# Nanobody variants against a bacterial phosphatidyltransferase

The target was CDP-diacylglycerol--glycerol-3-phosphate 3-phosphatidyltransferase from Pseudomonadota, or possibly one domain of it. Its site was mostly helical, with a little loop, and mixed hydrophobic side chains with histidines and charged residues.

Target sequence: MGDPKSMSDDQFLAAFLDSSMPPAGFDHLGHMRAAWLLLQRRPFEDAVAETCNAIARLATRLGVPEKYNRTLSEALVRLMAHGGASNRALSWPDFLAANADLVGDARRVLVRHYSDETLYSEAARECFTAPDRQPLPL

Starting binder, a 117-residue nanobody: QLQLVESGGGLVQAGGSMRLSCAASGSVSNKNMGWHRQAPGKQRELVAAIIGDVTVYDDSVKGRFTISRDNTKNTVYLQMNSLKVEDTAVYYCARHLNSLIGHNDYWGQGTQVTVSS

Backbone model:
Amino acid sequence: MGDPKSMSDDQFLAAFLDSSMPPAGFDHLGHMRAAWLLLQRRPFEDAVAETCNAIARLATRLGVPEKYNRTLSEALVRLMAHGGASNRALSWPDFLAANADLVGDARRVLVRHYSDETLYSEAARECFTAPDRQPLPL
Amino acid sequence: QLQLVESGGGLVQAGGSMRLSCAASGSVSNKNMGWHRQAPGKQRELVAAIIGDVTVYDDSVKGRFTISRDNTKNTVYLQMNSLKVEDTAVYYCARHLNSLIGHNDYWGQGTQVTVSS
């Protein structure tokens, strides 16, 4: 399997969706790239569901199902959409540059919306849970 | 446990340059590494981040600061040019794991950068 960073968009998304992504692609930027590709290509709620379900499958395939948190994953996708990920005029590098906080400090962004107690609860890990602080923008 | 140690801070006059280094006890290759800063009376804020060959910057430092890494030395750098008094802060190196799964961020202890007019 090639380096995930060098995959074309089609190669990357296919590997993500069919759970063939190597461990190097199962990281924060990999999740963002998959979400970005799906938000570009699917209706919003379908992109949210497909991204989250693919992350869950990949975590299971990679032997780390306990690392999946539905609320974290879904909140990321919604924050990315607010940041312009659905805008087809915005290239991947330009999207990243416009959303430096999501790239480099996503936890700081998330704590505006969720306490740790809510975000890491068993309920939040299993099902999308509404924020206990500020509402998500989408 | 990964350890991050910043160095290279100090006193510099406005308009000057400085390079910060972040030595890691483990690999930095393809990791989400970043520099953050905390100015007096402010919250810590992201300055720059690097994952592979992707770099992102806070708007206040674009064009003046450059983040880079040397994978053979497990070291991340922040080159700071055209420094302004407003850049005065404690600068922290961080490794952000896949933090959306609730895993650890690793932080260094920080290095003070003071820019005098």

All structures and binding effects described here were computed, and none was measured. Residues are numbered sequentially along each chain, without an antibody numbering scheme. Each variant was made from the best design so far, called the reference, and compared with it.

1. Introduced into the starting nanobody, aspartate in place of Asn32 produced a large loss in predicted binding. This CDR1 asparagine had only grazed the target's His28 and Val103, yet with aspartate the binder could not be placed reliably. The two side chains are nearly the same shape, so the likely trouble was the added negative charge or the loss of the amide's hydrogen bond donor.

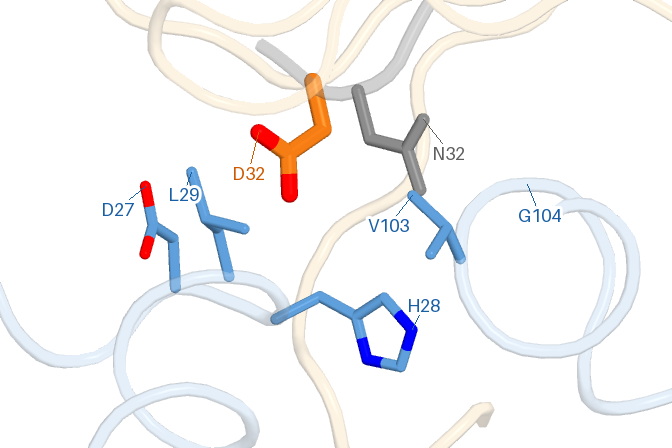
Aspartate in place of Asn32, with the old side chain gray, the new one orange and target residues, including His28 and Val103, blue. Here and below, any dashes link polar atoms that lie close in one sampled model; the text goes by what most predictions agree on, which may be fewer bonds.

2. The predicted outcome of phenylalanine in place of Leu100 was a large improvement in binding. In CDR3, leucine had rested against the target's Leu72 and Leu76. Phenylalanine kept Leu76, reached His28, His31, Met32 and Ile55, and hydrogen bonded through its backbone to Ser73. Elsewhere, binder Asn30 gained a hydrogen bond to target Lys5, and binder Asn98 bonded to the target's His31 and Phe26 backbone. The broad ring probably filled a pocket among the helices more completely and steadied the loop. This variant became the reference.

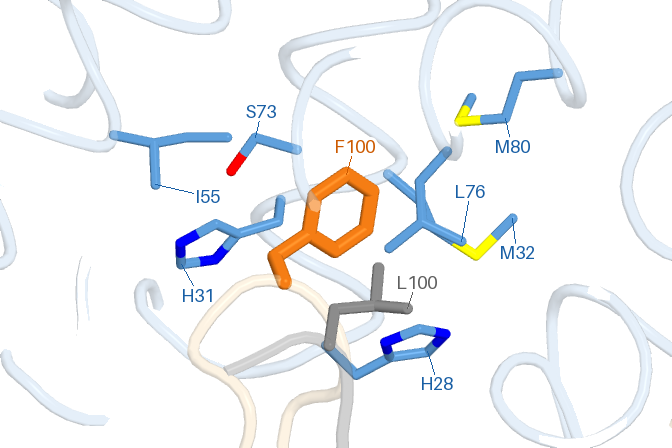
Phenylalanine in place of Leu100, with target residues including His28, His31, Met32, Ile55 and Leu76.

3. The thing to know about aspartate in place of His96, together with serine in place of Phe100, is that the pair left predicted binding about the same. In CDR3, position 96 lost its hydrogen bond to the target's Gly104 backbone, and serine only brushed target His28. The binder also shifted: its Asp53 formed a salt bridge with target Lys5, its Lys62 bonded to the target's Ala97 backbone, and its Ile101 met target Leu72, while its Asn30 and Asn98 lost contacts. The new arrangement may have offset the losses. Neither substitution was kept.

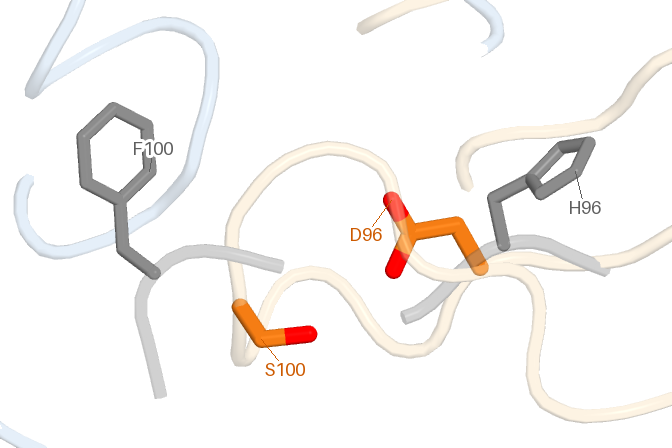
Aspartate in place of His96 and serine in place of Phe100, with the old binder laid onto the new pose.

4. With histidine in place of Ala49, modelled binding trailed far behind that of the reference. The CDR2 alanine had sat just within reach of the target's Gly104, and the histidine variant had no dependable position on the target. There was probably too little room for a ring.

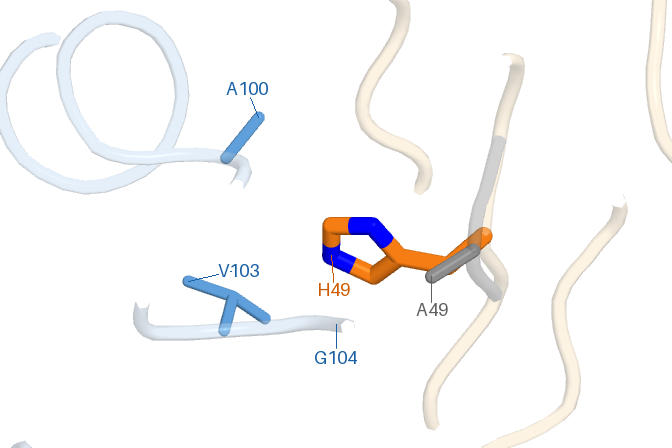
Histidine in place of Ala49, with target Ala100, Val103 and Gly104.

5. Introduced into the reference, glycine in place of Leu97 produced a large gain in predicted binding. Both residues at this CDR3 position merely skimmed the target's His28, and the binder lost the packing of its Asn98 on target His31 and its Ile101 on target Lys67. The contacts did not explain the gain, though glycine's backbone freedom may have eased the loop into a better shape. This variant, carrying Gly97 and Phe100, became the reference.

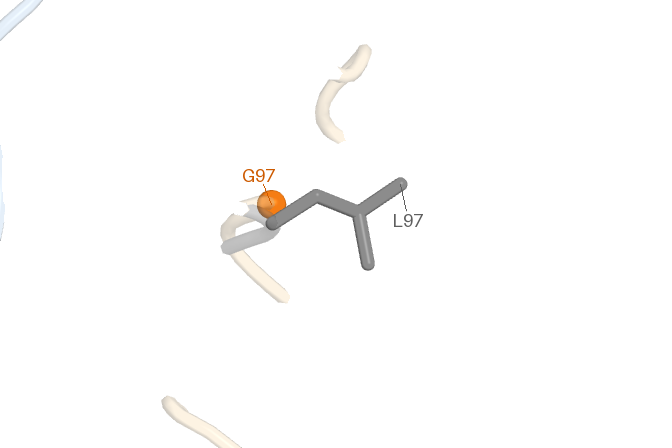
Glycine in place of Leu97 in the binder.

6. For glutamine in place of Asn98 and asparagine in place of Phe100, the computed outcome was a large loss of binding. The longer amide at 98 still bonded to the target's Phe26 backbone and made a backbone hydrogen bond with His28, but lost the bond to His31. Of the ring's target partners, asparagine retained only His28. The binder shifted, and its Asn32 lost a hydrogen bond to the target's Val103 backbone. Reduced hydrophobic packing was a plausible cause, but either substitution could have contributed.

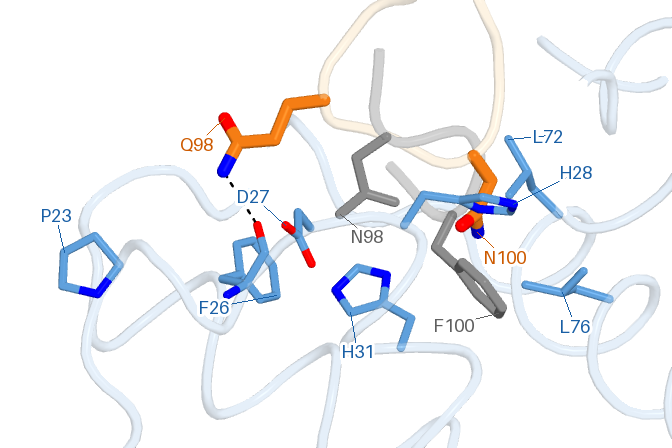
Glutamine in place of Asn98 and asparagine in place of Phe100, with target residues including Phe26, His28, His31 and Leu76.

7. The main point about arginine in place of Ser99 is that it greatly weakened the predicted interaction. This CDR3 position kept its backbone hydrogen bond to the target's His28, and arginine added packing on His28 and Ala106 and a hydrogen bond to Tyr120. It also brought a positive charge close to target Arg107, and that repulsion probably outweighed the extra contacts.

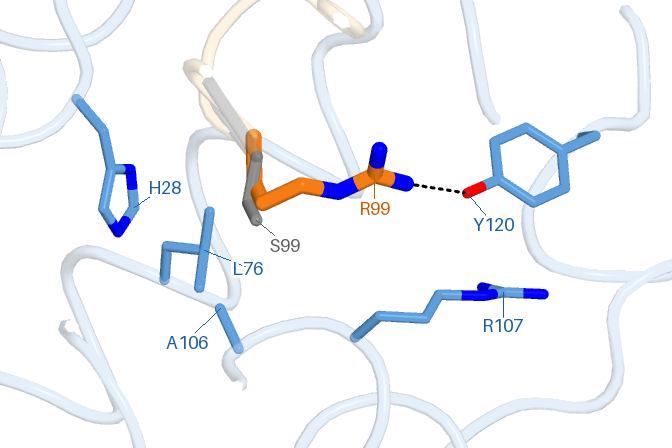
Arginine in place of Ser99, with target residues including His28, Ala106, Arg107 and Tyr120.

8. With glycine in place of Asn98 and leucine in place of Phe100, predicted binding fell far short of the reference. Glycine gave up the hydrogen bonds to the target's Phe26 and His31. Leucine lay against target His31, Ile55, Ser73 and Leu76 but missed His28 and Met32, and binder Ser99 lost its backbone bond to target His28. The loop's polar and hydrophobic contacts seemed to suffer together, so neither substitution could be singled out.

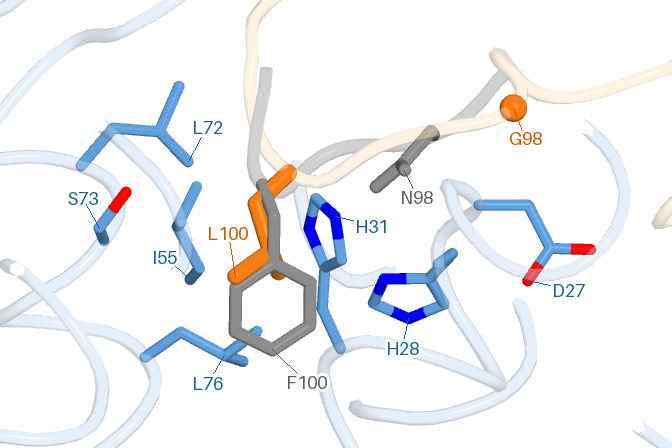
Glycine in place of Asn98 and leucine in place of Phe100, with target residues including His28, His31, Ile55 and Leu76.

9. Placed in the reference, leucine in place of Asp53 brought a large drop in computed binding. The CDR2 aspartate had formed a salt bridge with the target's Lys5, which leucine hardly reached. An uncharged side chain cannot replace that attraction, which probably accounted for the loss.

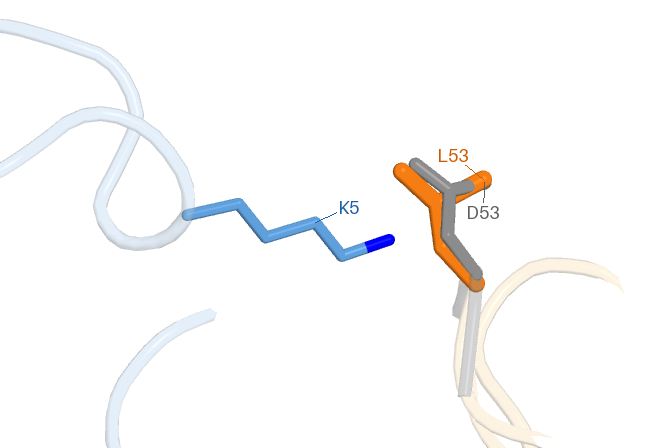
Leucine in place of Asp53, with target Lys5.

10. The outcome of proline in place of Asn32 was a large loss in predicted engagement of the target. In this reference, the asparagine hydrogen bonded to the target's Val103 backbone, whereas proline made no lasting contact. Binder Ile51 picked up packing on that valine, evidently too little to compensate. Taken with the aspartate variant, this suggested that the neutral amide mattered, although proline may also have distorted CDR1.

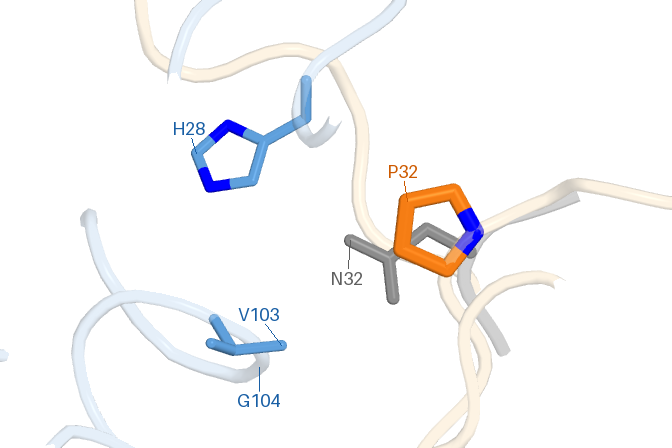
Proline in place of Asn32, with target His28, Val103 and Gly104.

11. The thing to know about threonine in place of Ala49 is that it left the modelled interaction essentially unchanged. Threonine settled against the target's Gly104, which alanine had only grazed. The position apparently had room for a small branched side chain, though not for histidine. The reference kept alanine.

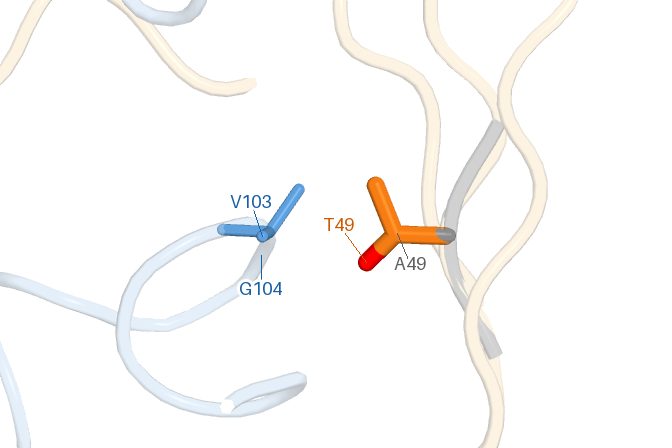
Threonine in place of Ala49, with target Val103 and Gly104.

12. With proline in place of Asn98, predicted binding trailed that of the reference. Proline leaned on the target's Asp27 and His28 but lost the hydrogen bonds to its Phe26 backbone and His31. Made alone, this substitution gave more direct evidence that those bonds helped, although proline also constrains the backbone.

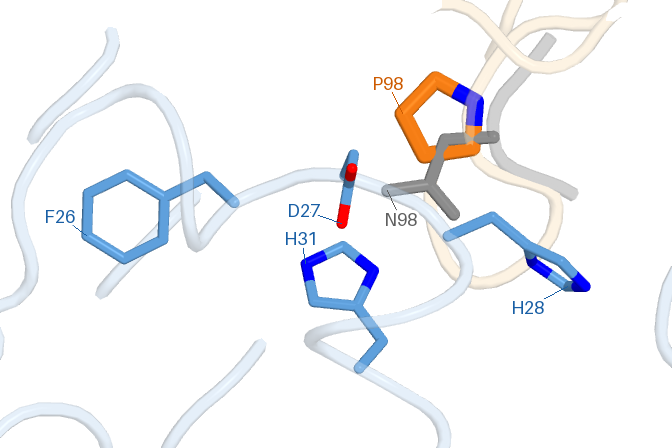
Proline in place of Asn98, with target Phe26, Asp27, His28 and His31.

13. Introduced together, valine in place of Ile51 and leucine in place of Val56 produced a loss in predicted binding. Both CDR2 positions kept their target partners: Leu29 for position 51, and Leu96, Ala100 and Val103 for position 56. Between them, however, binder Val54 lost contact with target Leu29. The altered shapes may have disturbed a closely fitted hydrophobic patch, and the pair was not kept.

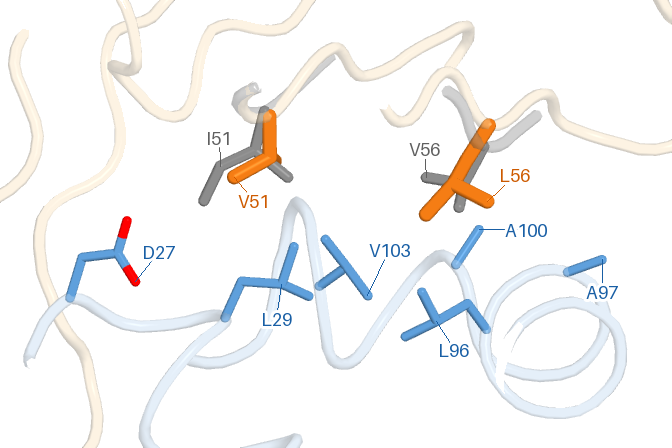
Valine in place of Ile51 and leucine in place of Val56, with target residues including Leu29, Leu96, Ala100 and Val103.

14. The computed outcome of serine in place of Phe100, this time alone, was a large loss of binding. Without the ring against the target's His28, His31, Met32, Ile55 and Leu76, no reliable bound arrangement emerged. Serine was probably too small and polar for the pocket. It had been tolerated in variant 3, but that binder carried Asp96 and Leu97 and sat differently on the target.

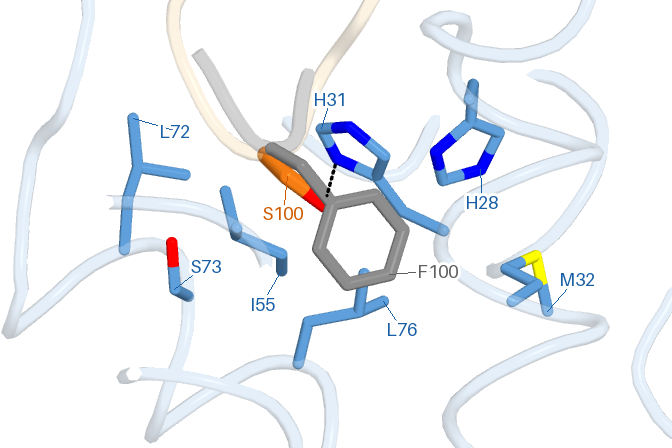
Serine in place of Phe100, with target residues including His28, His31, Met32, Ile55 and Leu76.

15. The main point about threonine in place of Phe100 is that it sharply weakened the predicted interaction. Threonine retained only the target's His31 and Leu76. The binder's Asn32, His96 and Asn98 also lost their hydrogen bonds to the target backbone, suggesting that the ring had helped hold the wider interface in position.

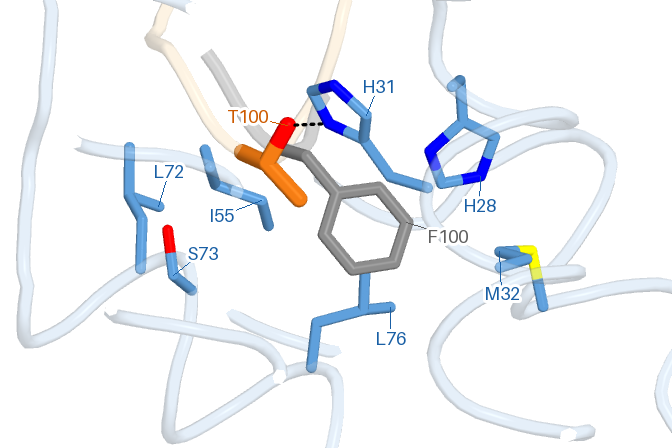
Threonine in place of Phe100, with target residues including His31, Met32, Ile55 and Leu76.

16. With phenylalanine in place of Asn30 and histidine in place of Asn98, modelled binding fell far below that of the reference. In CDR1, a faint contact with the target's Asp27 disappeared. Histidine preserved the hydrogen bonds to target Phe26 and His31, but binder Asn32 and Ser99 lost theirs to target Val103 and His28, respectively. Either bulkier residue might have displaced its neighbors.

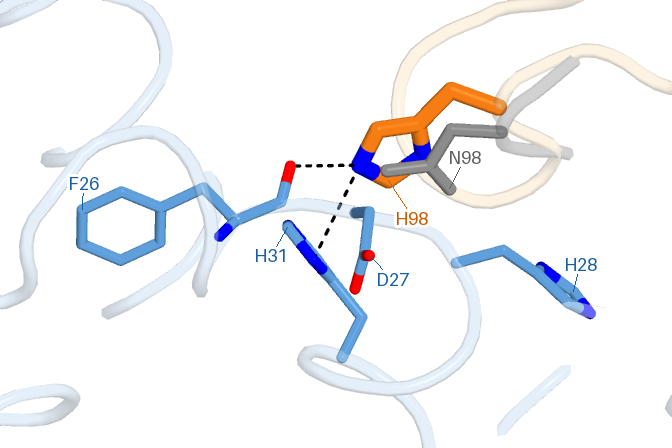
Histidine in place of Asn98, with target Phe26, Asp27, His28 and His31.

17. Introduced into the reference, valine in place of Ile51 and alanine in place of Ser99 produced a gain in predicted binding. Valine still rested on the target's Leu29, and alanine kept the backbone hydrogen bond to target His28, which needs no side-chain hydroxyl. Binder Asn104 gained a hydrogen bond to target Arg107, a possible source of the benefit. Neither substitution was tested alone, so neither could take the credit. Both were carried forward.

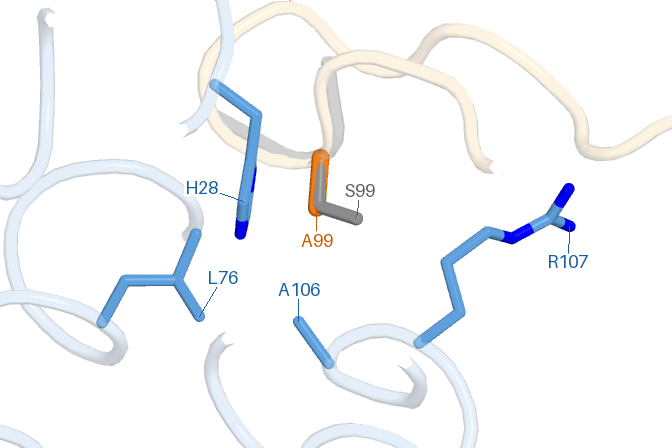
Alanine in place of Ser99, with target His28, Leu76, Ala106 and Arg107.

The best design overall was variant 17, which differed from the start by Val51, Gly97, Ala99 and Phe100 and was predicted to bind far better.

Final sequence: QLQLVESGGGLVQAGGSMRLSCAASGSVSNKNMGWHRQAPGKQRELVAAIVGDVTVYDDSVKGRFTISRDNTKNTVYLQMNSLKVEDTAVYYCARHGNAFIGHNDYWGQGTQVTVSS

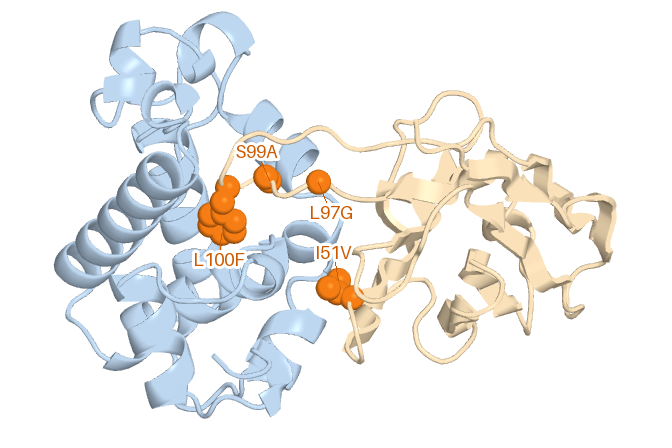
The whole final complex, with the target pale blue, the binder pale orange and the side chains that differ from the start as orange spheres.

Against this target, the predictions favored a large aromatic side chain at binder position 100, set among the target's His28, His31, Met32 and Leu76. Around it in CDR3, they favored glycine at 97, asparagine at 98 to hydrogen bond with target Phe26 and His31, and a small residue at 99, where the backbone made the contact.

Beyond that loop, the favored binder used the neutral amide of Asn32 to reach the target's Val103 backbone and kept the acidic Asp53 near target Lys5. Its valines at 51, 54 and 56 covered the target's hydrophobic patch of Leu29, Leu96, Ala100 and Val103. Framework residues His36, Gln43, Arg44 and Leu46 met the target between Ala100 and Arg108, though they were never varied.

The predictions disfavored a ring at binder position 49, aspartate or proline at 32, proline at 98, leucine at 53, and a long, positively charged side chain at 99 beside target Arg107. Smaller residues at 100 also fared much worse than phenylalanine, apart from one double substitution in which the binder shifted and only broke even.